User: The target is the selenium-dependent hydroxylase accessory protein YqeC, from Archaea.

Target sequence: MTSLIATAGEGKGTWALLYKLIAQEPWDAIYIVTTPYGMEHFLPAKEIHCICIDSVLPIHQIKNTIKKGISGKINDLETALCLISGNGKDHMAVLGAIAELGLGYRLVSIENERMVEVQANFMCDGSGTL

Starting minibinder sequence: SPSPAEVQRYINESKPYIKDKKLFMAALLQLLQVAKMQGNKEAIEIIRRVGKAVGKGDEAEAVRQLEILGAKHPNAVKILLEKIKALQ

Computed backbone of the complex, before any changes:
Amino acid sequence: MTSLIATAGEGKGTWALLYKLIAQEPWDAIYIVTTPYGMEHFLPAKEIHCICIDSVLPIHQIKNTIKKGISGKINDLETALCLISGNGKDHMAVLGAIAELGLGYRLVSIENERMVEVQANFMCDGSGTL
Amino acid sequence: SPSPAEVQRYINESKPYIKDKKLFMAALLQLLQVAKMQGNKEAIEIIRRVGKAVGKGDEAEAVRQLEILGAKHPNAVKILLEKIKALQ
């Protein structure tokens, strides 16, 4: 299985989707990038590792906080990443941290009560059937 | 389809590259995309377990998962070796 990295902003509708995503898979570890409010109120049934950020700080500082929170902890070939909650600045900071750590990732969401993955279906030209 | 003997040969030829983490992970990612394009959920899961073991530096576990992969999906180990050789 893989780890999950997700942002949890303050929009309550998207938290319900995150709870569903967290519940659907036996994630190896769950990292939630969130605010002090989220640290207190984002309470899924599974154990999570919160990374507390302050979205008003320069994006480089937010990125470095995220990088420090996950550095050396993820050995996945491809880590699941969910950016359905939070703001665009925090999303860019997460992507920057992932890039600096050299982590592979797949984008995941919830649609119709199940996990879906954003895929690039034309990348594996000429390969035989498994 | 590769025979069991051919599968074991492909695995044995791939083993030396496990220590070359960058190369091996790149080849595994290409194999993973093939499995995703084909909707092969079982192969996807096993390939991820190989990648986790390689990422941890656990060569014995990586080989064990490659053997499971080859037993269930013989062409996957052939394709993996092809991807390794192409990326050298």

All structures and changes in binding here are computed predictions, not measurements.

What does p.Val34Ser do? In the binder's second helix, this valine rests against the target's Ser127 and Leu130.

Reply: Predicted binding is essentially unchanged. Serine gives up those contacts but hydrogen-bonds to the target's Asp125, and the binder's Asn75 meets the target's Leu130. The gains may offset the loss. The starting design remains the current lead.

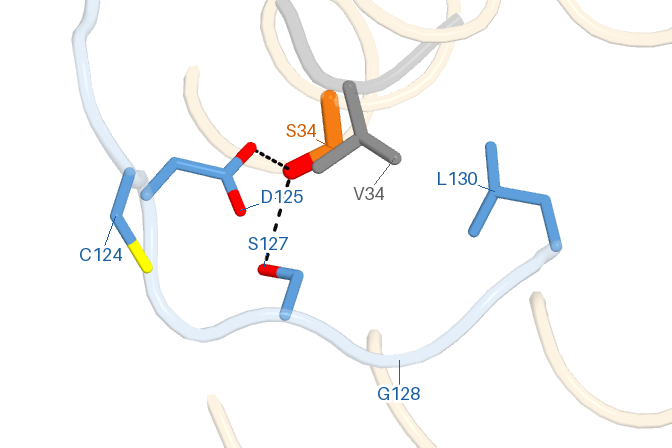
The p.Val34Ser site, with the old side chain gray, the new one orange and target residues, including Asp125, Ser127 and Leu130, blue. Only one of the repeated predictions is pictured each time, with dashes for its possible hydrogen bonds; the text follows the consensus of the predictions, so the two can differ.

User: What about p.Lys52Glu, in the third helix? The lysine forms salt bridges with the target's Asp28 and Asp76.

Reply: Predicted binding is weaker. Glutamate only grazes the target's Met1, and the binder's Lys56 loses the target's Asn75. A negative charge probably suits these aspartates poorly, so lysine stays.

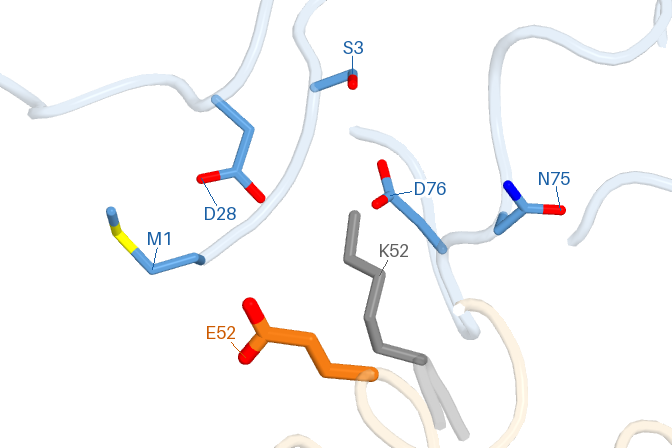
Close-up of p.Lys52Glu with the target's Met1, Asp28 and Asp76.

User: And p.Met25Arg? This second-helix methionine lies against the target's Leu77.

Reply: The variant is predicted to bind more strongly and becomes the current lead. Arginine keeps the Leu77 contact and hydrogen-bonds to the target's backbone at Asn75 and Asp76, while the binder's Leu29 reaches the target's Gly104. Arginine's hydrocarbon stem likely stands in for methionine while its tip anchors the loop.

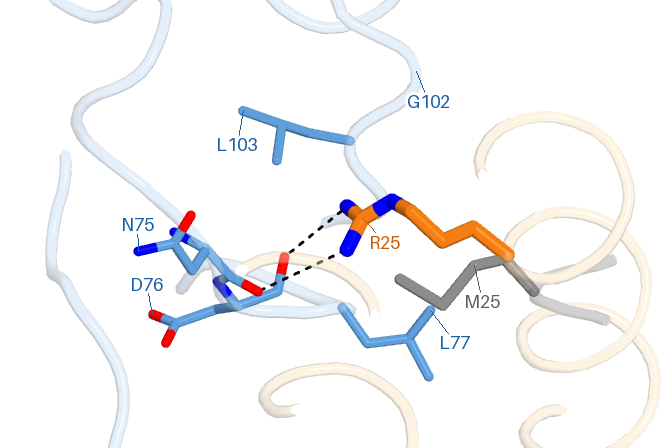
Close-up of p.Met25Arg with the target's Asn75, Asp76 and Leu77.

User: The binder's Lys36, also in the second helix, pairs with the target's Glu78 and Glu117. How does p.Lys36Phe fare?

Reply: Predicted binding is much weaker, so lysine is kept. Phenylalanine merely brushes the target's Glu78, Gln119 and Asn121. An uncharged ring cannot form salt bridges, which probably explains the drop.

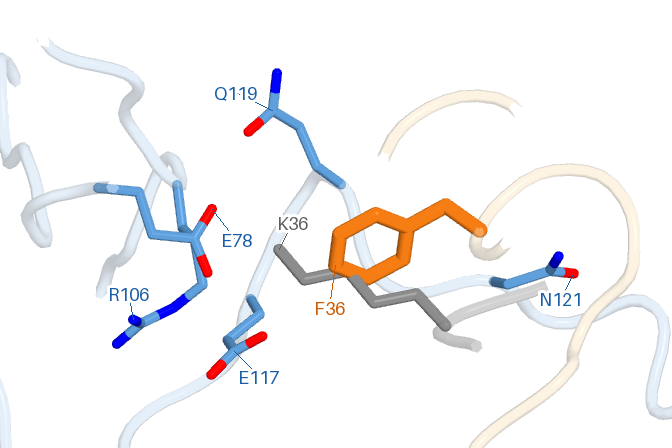
Close-up of p.Lys36Phe with the target's Glu78, Glu117, Gln119 and Asn121.

User: Suppose p.Leu28Ile comes with p.Lys52Phe. The second-helix leucine touches the target's Leu77. Besides its salt bridges, the lysine contacts the target's Asn75 and hydrogen-bonds to its Met1 backbone.

Reply: Together they make predicted binding much weaker, and neither is kept. Isoleucine still meets Leu77, and phenylalanine lies against Met1 and Asn75 without lysine's polar bonds. Losing the salt bridges is a plausible cause, but the two effects cannot be separated.

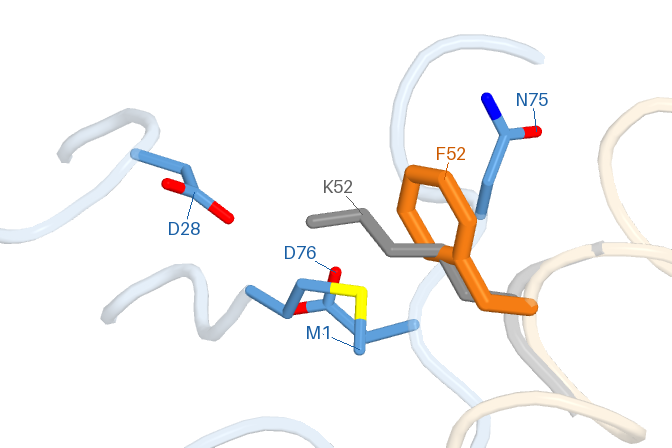
Close-up of p.Lys52Phe with the target's Met1, Asp28, Asn75 and Asp76.

User: What happens with p.Gly55Met? This third-helix glycine hardly reaches the target's Asn75.

Reply: Predicted binding holds level, and the current lead stands. Methionine settles against that asparagine, but other contacts disappear, including the bond from the binder's Arg25 to the target's Asp76 backbone. The changes may cancel.

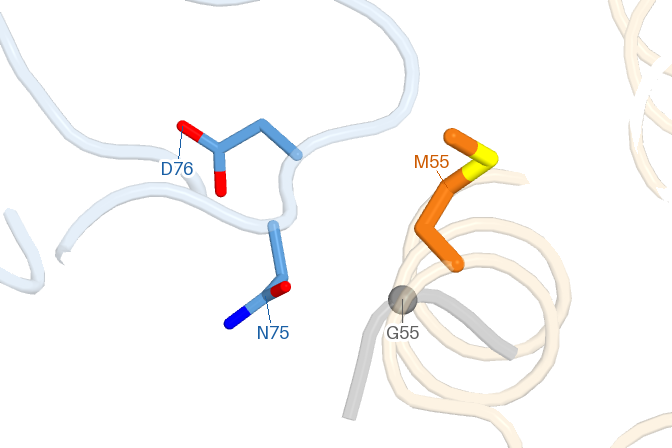
Close-up of p.Gly55Met with the target's Asn75 and Asp76.

User: And p.Ala35Pro, where a second-helix alanine just skims the target's Leu130?

Reply: This variant has weaker predicted binding and is set aside. Proline makes no lasting target contact, and the binder shifts: its Val34 leaves Leu130 and its Lys36 loses both salt bridges. Proline lacks the backbone hydrogen that helices rely on, so it may distort this stretch.

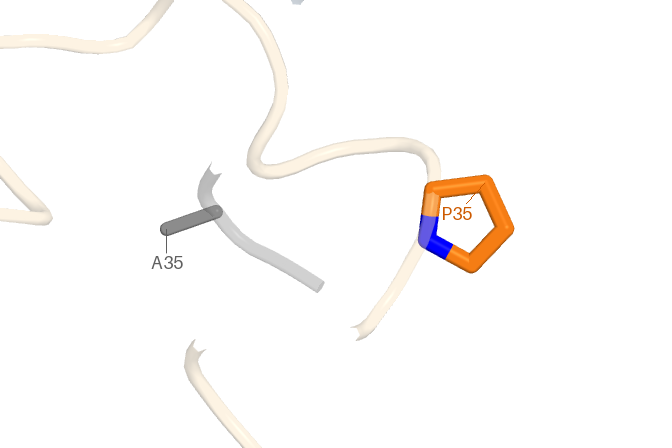
Close-up of p.Ala35Pro, with the old binder laid onto the new pose and no target residue near enough to draw.

User: How about p.Arg25Tyr? The arginine touches the target's Leu77 and bonds to its backbone at Asn75 and Asp76.

Reply: Binding is predicted to weaken, so arginine stays. Tyrosine retains the Leu77 contact without the backbone bonds. Methionine lacks them too, which suggests that they account for arginine's advantage.

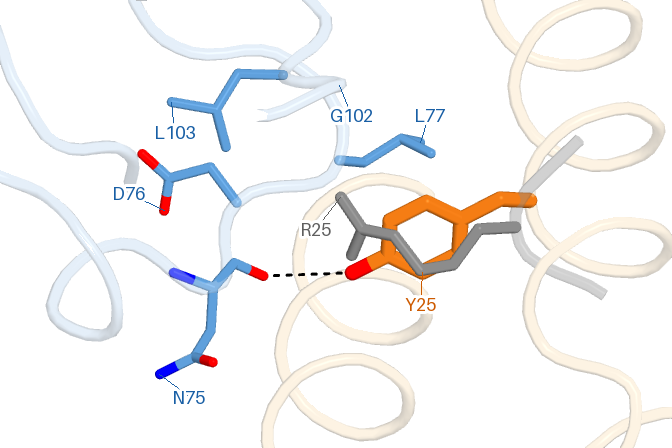
Close-up of p.Arg25Tyr with the target's Asn75, Asp76 and Leu77.

User: The binder's Ala43, in the third helix, lightly touches the target's Leu130. What does p.Ala43Ser change?

Reply: It makes no real difference to predicted binding and is not kept. Serine's contact is equally faint, though the binder's Asn40 now meets Leu130. Either small side chain seems to fit this edge.

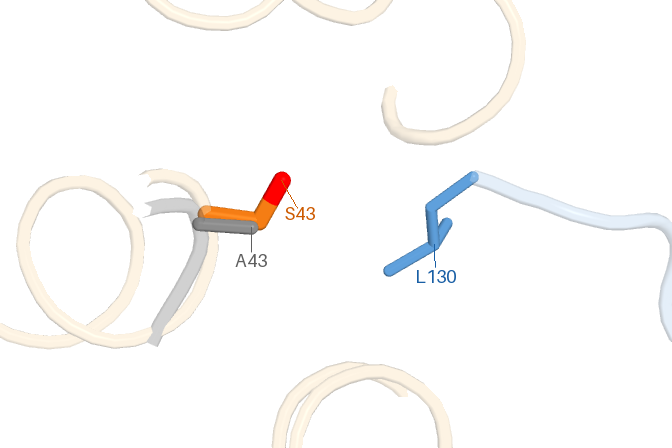
Close-up of p.Ala43Ser with the target's Leu130.

User: What of p.Leu28Arg with p.Arg49Glu? The leucine sits against the target's Leu77, while the third-helix arginine has no consistent target contact.

Reply: Predicted binding is far weaker, and both are dropped. The binder cannot be placed reliably, so its contacts are unknown. A charge beside Leu77 might be costly, but the reversal at binder position 49 could also matter.

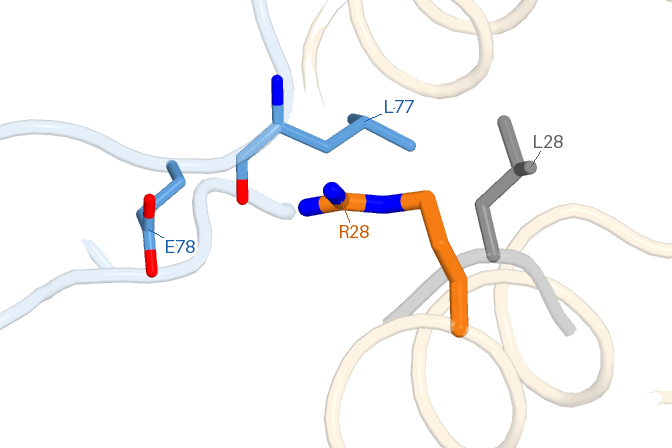
Close-up of p.Leu28Arg with the target's Leu77 and Glu78.

User: And p.Leu28Asn with p.Gly55Gln? The leucine contacts the target's Leu77, and the glycine is just within reach of the target's Asn75.

Reply: The pair gives weaker predicted binding, leaving the current lead in place. The new asparagine still touches Leu77, and glutamine meets the target's Asn75. Polar asparagine may be a poorer partner for Leu77, though neither replacement is tested alone.

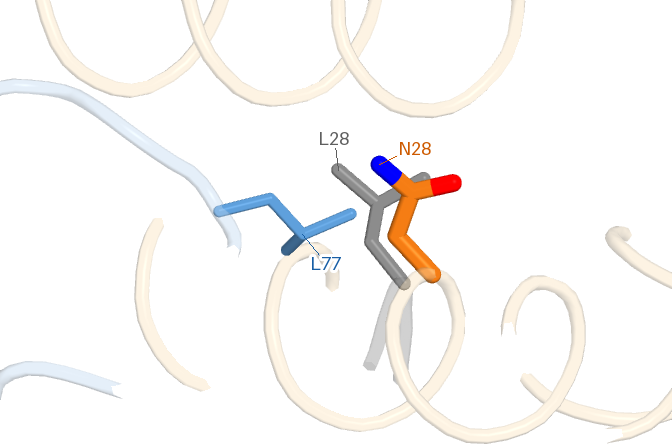
Close-up of p.Leu28Asn with the target's Leu77.

User: What does p.Glu45Phe do? This third-helix glutamate has no stable contact with the target.

Reply: Predicted binding stays about the same, and glutamate remains. Phenylalanine finds no partner either, so its hydrophobic surface probably goes unused.

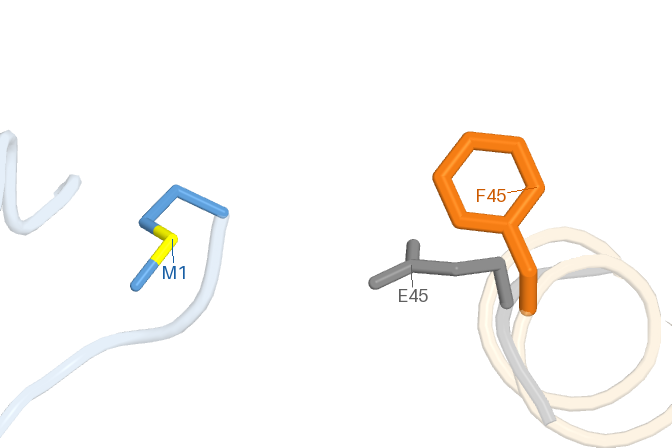
Close-up of p.Glu45Phe with the target's Met1.

User: In the same helix, Arg48 forms a salt bridge with the target's Glu78 and sits near the target's Arg106. What about p.Arg48Trp?

Reply: Predicted binding is stronger, making this the current lead. Tryptophan lies against the target's Met1, Thr2 and Arg106 and hydrogen-bonds to Glu78. The binder's Glu45 also gains a bond to the Met1 backbone. The ring likely helps by adding packing and removing repulsion between positive charges, while still offering Glu78 a donor.

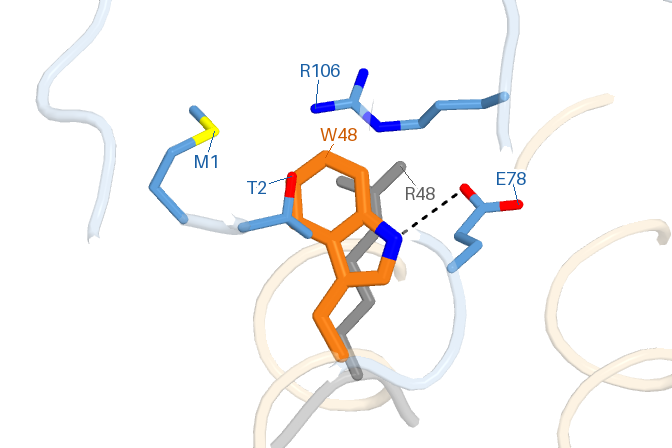
Close-up of p.Arg48Trp with the target's Met1, Thr2, Glu78 and Arg106.

User: How do p.Leu29Thr and p.Leu32His fare together? These second-helix leucines touch the target's Leu77 and Glu78, respectively.

Reply: They leave predicted binding much weaker and are not carried forward. No dependable arrangement of the complex emerges, so contacts cannot explain the result or show which replacement is responsible.

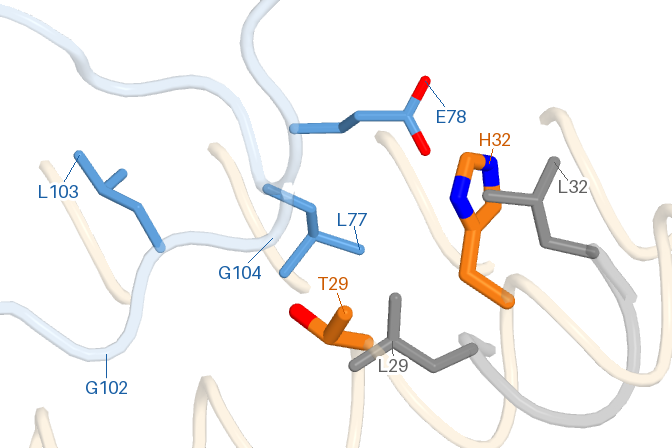
Close-up of p.Leu29Thr and p.Leu32His with the target's Leu77, Glu78 and Gly104.

User: What about p.Leu28Tyr alone, again at the leucine beside the target's Leu77?

Reply: Weaker binding is predicted, so leucine stays. Tyrosine keeps the contact and the binder's Phe24 joins in, but the binder's Leu29 moves from Leu77 to the target's Glu78, and its Arg25 loses a bond to the Leu77 backbone. Leucine's size and shape may simply fit best, consistent with the other variants here.

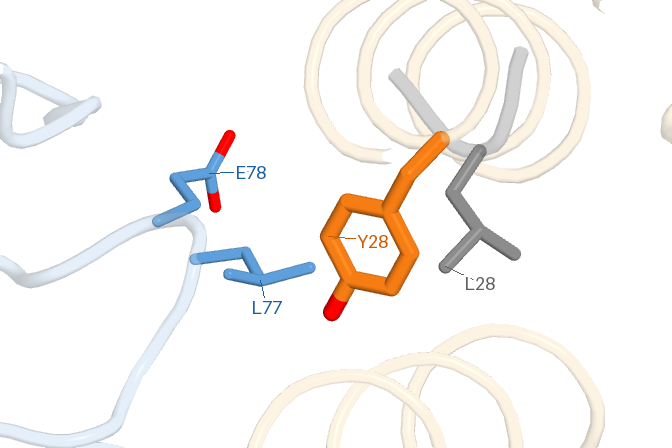
Close-up of p.Leu28Tyr with the target's Leu77 and Glu78.

User: And p.Leu29Glu with p.Leu32Val? The first leucine contacts the target's Leu77, the second its Glu78.

Reply: This combination has stronger predicted binding and becomes the current lead. Valine now meets Leu77, and the binder's Arg25 trades its bond to the Leu77 backbone for one to the target's Asn75 backbone. The new glutamate lies near Glu78, a like-charge pairing that would normally be unfavorable. Valine may fit more snugly, but the contacts do not clearly explain the gain, and neither replacement can be credited alone.

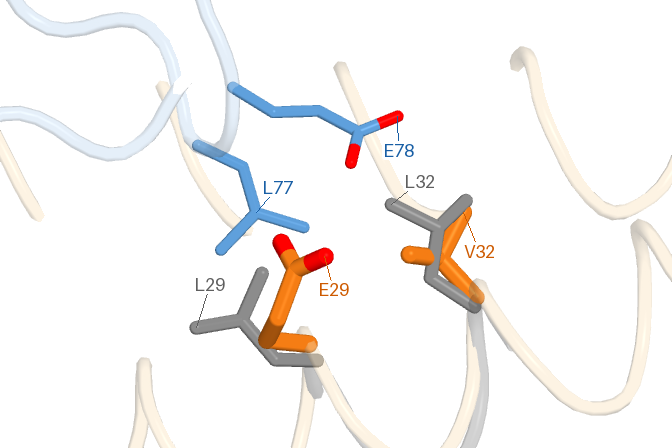
Close-up of p.Leu29Glu and p.Leu32Val with the target's Leu77 and Glu78.

User: What follows from p.Val50Ile, at a third-helix valine with no regular target contact?

Reply: Predicted binding hardly moves, and valine is retained. Isoleucine also stays clear of the target, so this conservative swap probably leaves the interface alone.

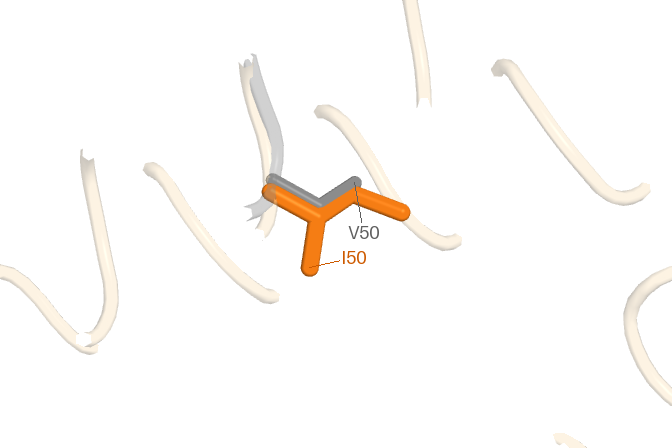
Close-up of p.Val50Ile, with no target residue near enough to draw.

User: How about p.Lys36Asn, at the lysine bridging the target's Glu78 and Glu117?

Reply: Predicted binding becomes far weaker, so lysine stays. The binder's placement is too uncertain to read contacts from. Since both polar asparagine and hydrophobic phenylalanine fare poorly, the site probably needs lysine's charge and reach.

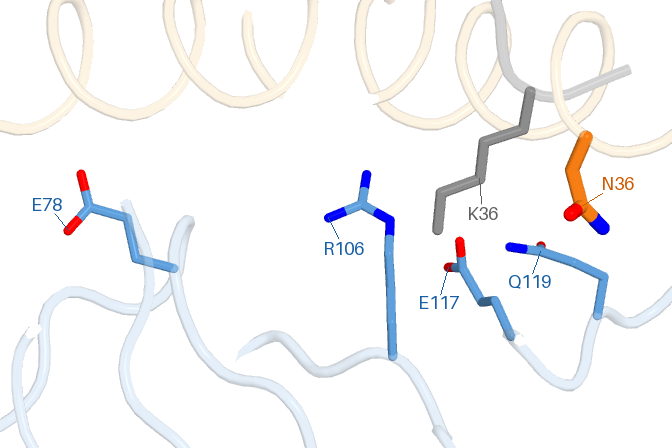
Close-up of p.Lys36Asn with the target's Glu78 and Glu117.

User: And p.Gln33Arg? In the current lead, this second-helix glutamine only grazes the target's Glu78.

Reply: Predicted binding is much the same, and the replacement is not kept. Arginine rests against the target's Phe122 and forms no salt bridge with Glu78, which may be why its charge brings no benefit.

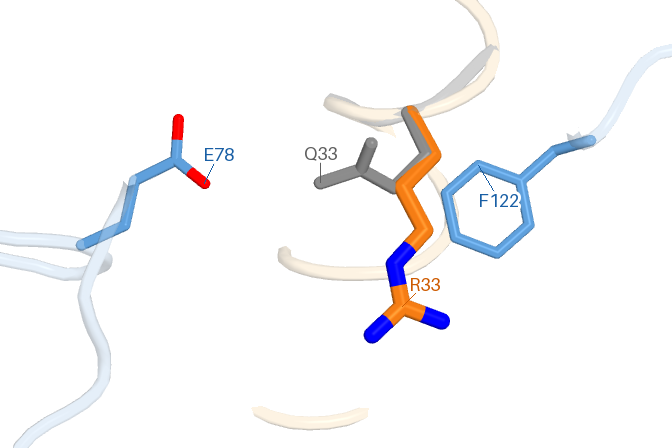
Close-up of p.Gln33Arg with the target's Glu78 and Phe122.

User: Which design is best overall, and what does this target want from a binder?

Reply: The best carries p.Met25Arg, p.Leu29Glu, p.Leu32Val and p.Arg48Trp. Its predicted binding is much stronger than the starting design's, and its interface is modelled with confidence.

Its sequence is: SPSPAEVQRYINESKPYIKDKKLFRAALEQLVQVAKMQGNKEAIEIIWRVGKAVGKGDEAEAVRQLEILGAKHPNAVKILLEKIKALQ

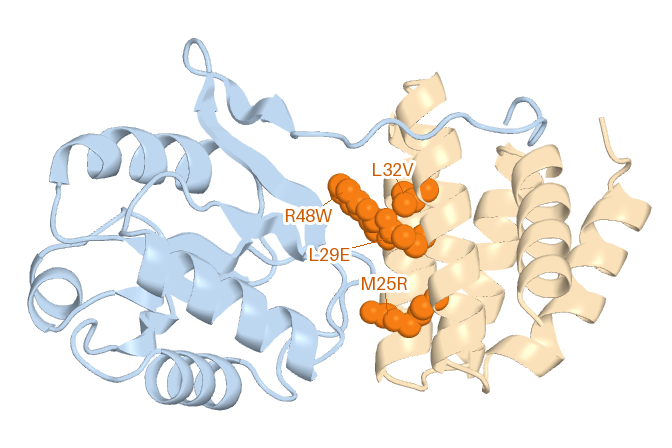
The whole final complex, with the target pale blue, the binder pale orange and the side chains that differ from the start as orange spheres.

The predictions favor positive charges facing the target's acidic residues: binder Lys36 for Glu78 and Glu117, and binder Lys52 for Asp28 and Asp76. Around the target's Leu77, they favor leucine at binder position 28 and arginine at 25, which adds hydrogen bonds to the loop's backbone. Glutamate at 29 and valine at 32 are supported only as a pair. At binder position 48, tryptophan, an uncharged ring with a hydrogen-bond donor, suits the target's Met1, Thr2, Glu78 and Arg106.

The target's tail, Ser127 to Leu130, is held by the binder's Val34, Gln38, Asn75, Ile79 and Lys83 through packing and hydrogen bonds, though only Val34 is varied. Binder positions 33, 34, 43, 45, 50 and 55 tolerate the single replacements tried, without gain.

The predictions argue against removing the charge of the binder's Lys36 or Lys52, placing tyrosine at 25 or 28, combining threonine at 29 with histidine at 32, or putting proline at 35, within the helix that carries much of the interface.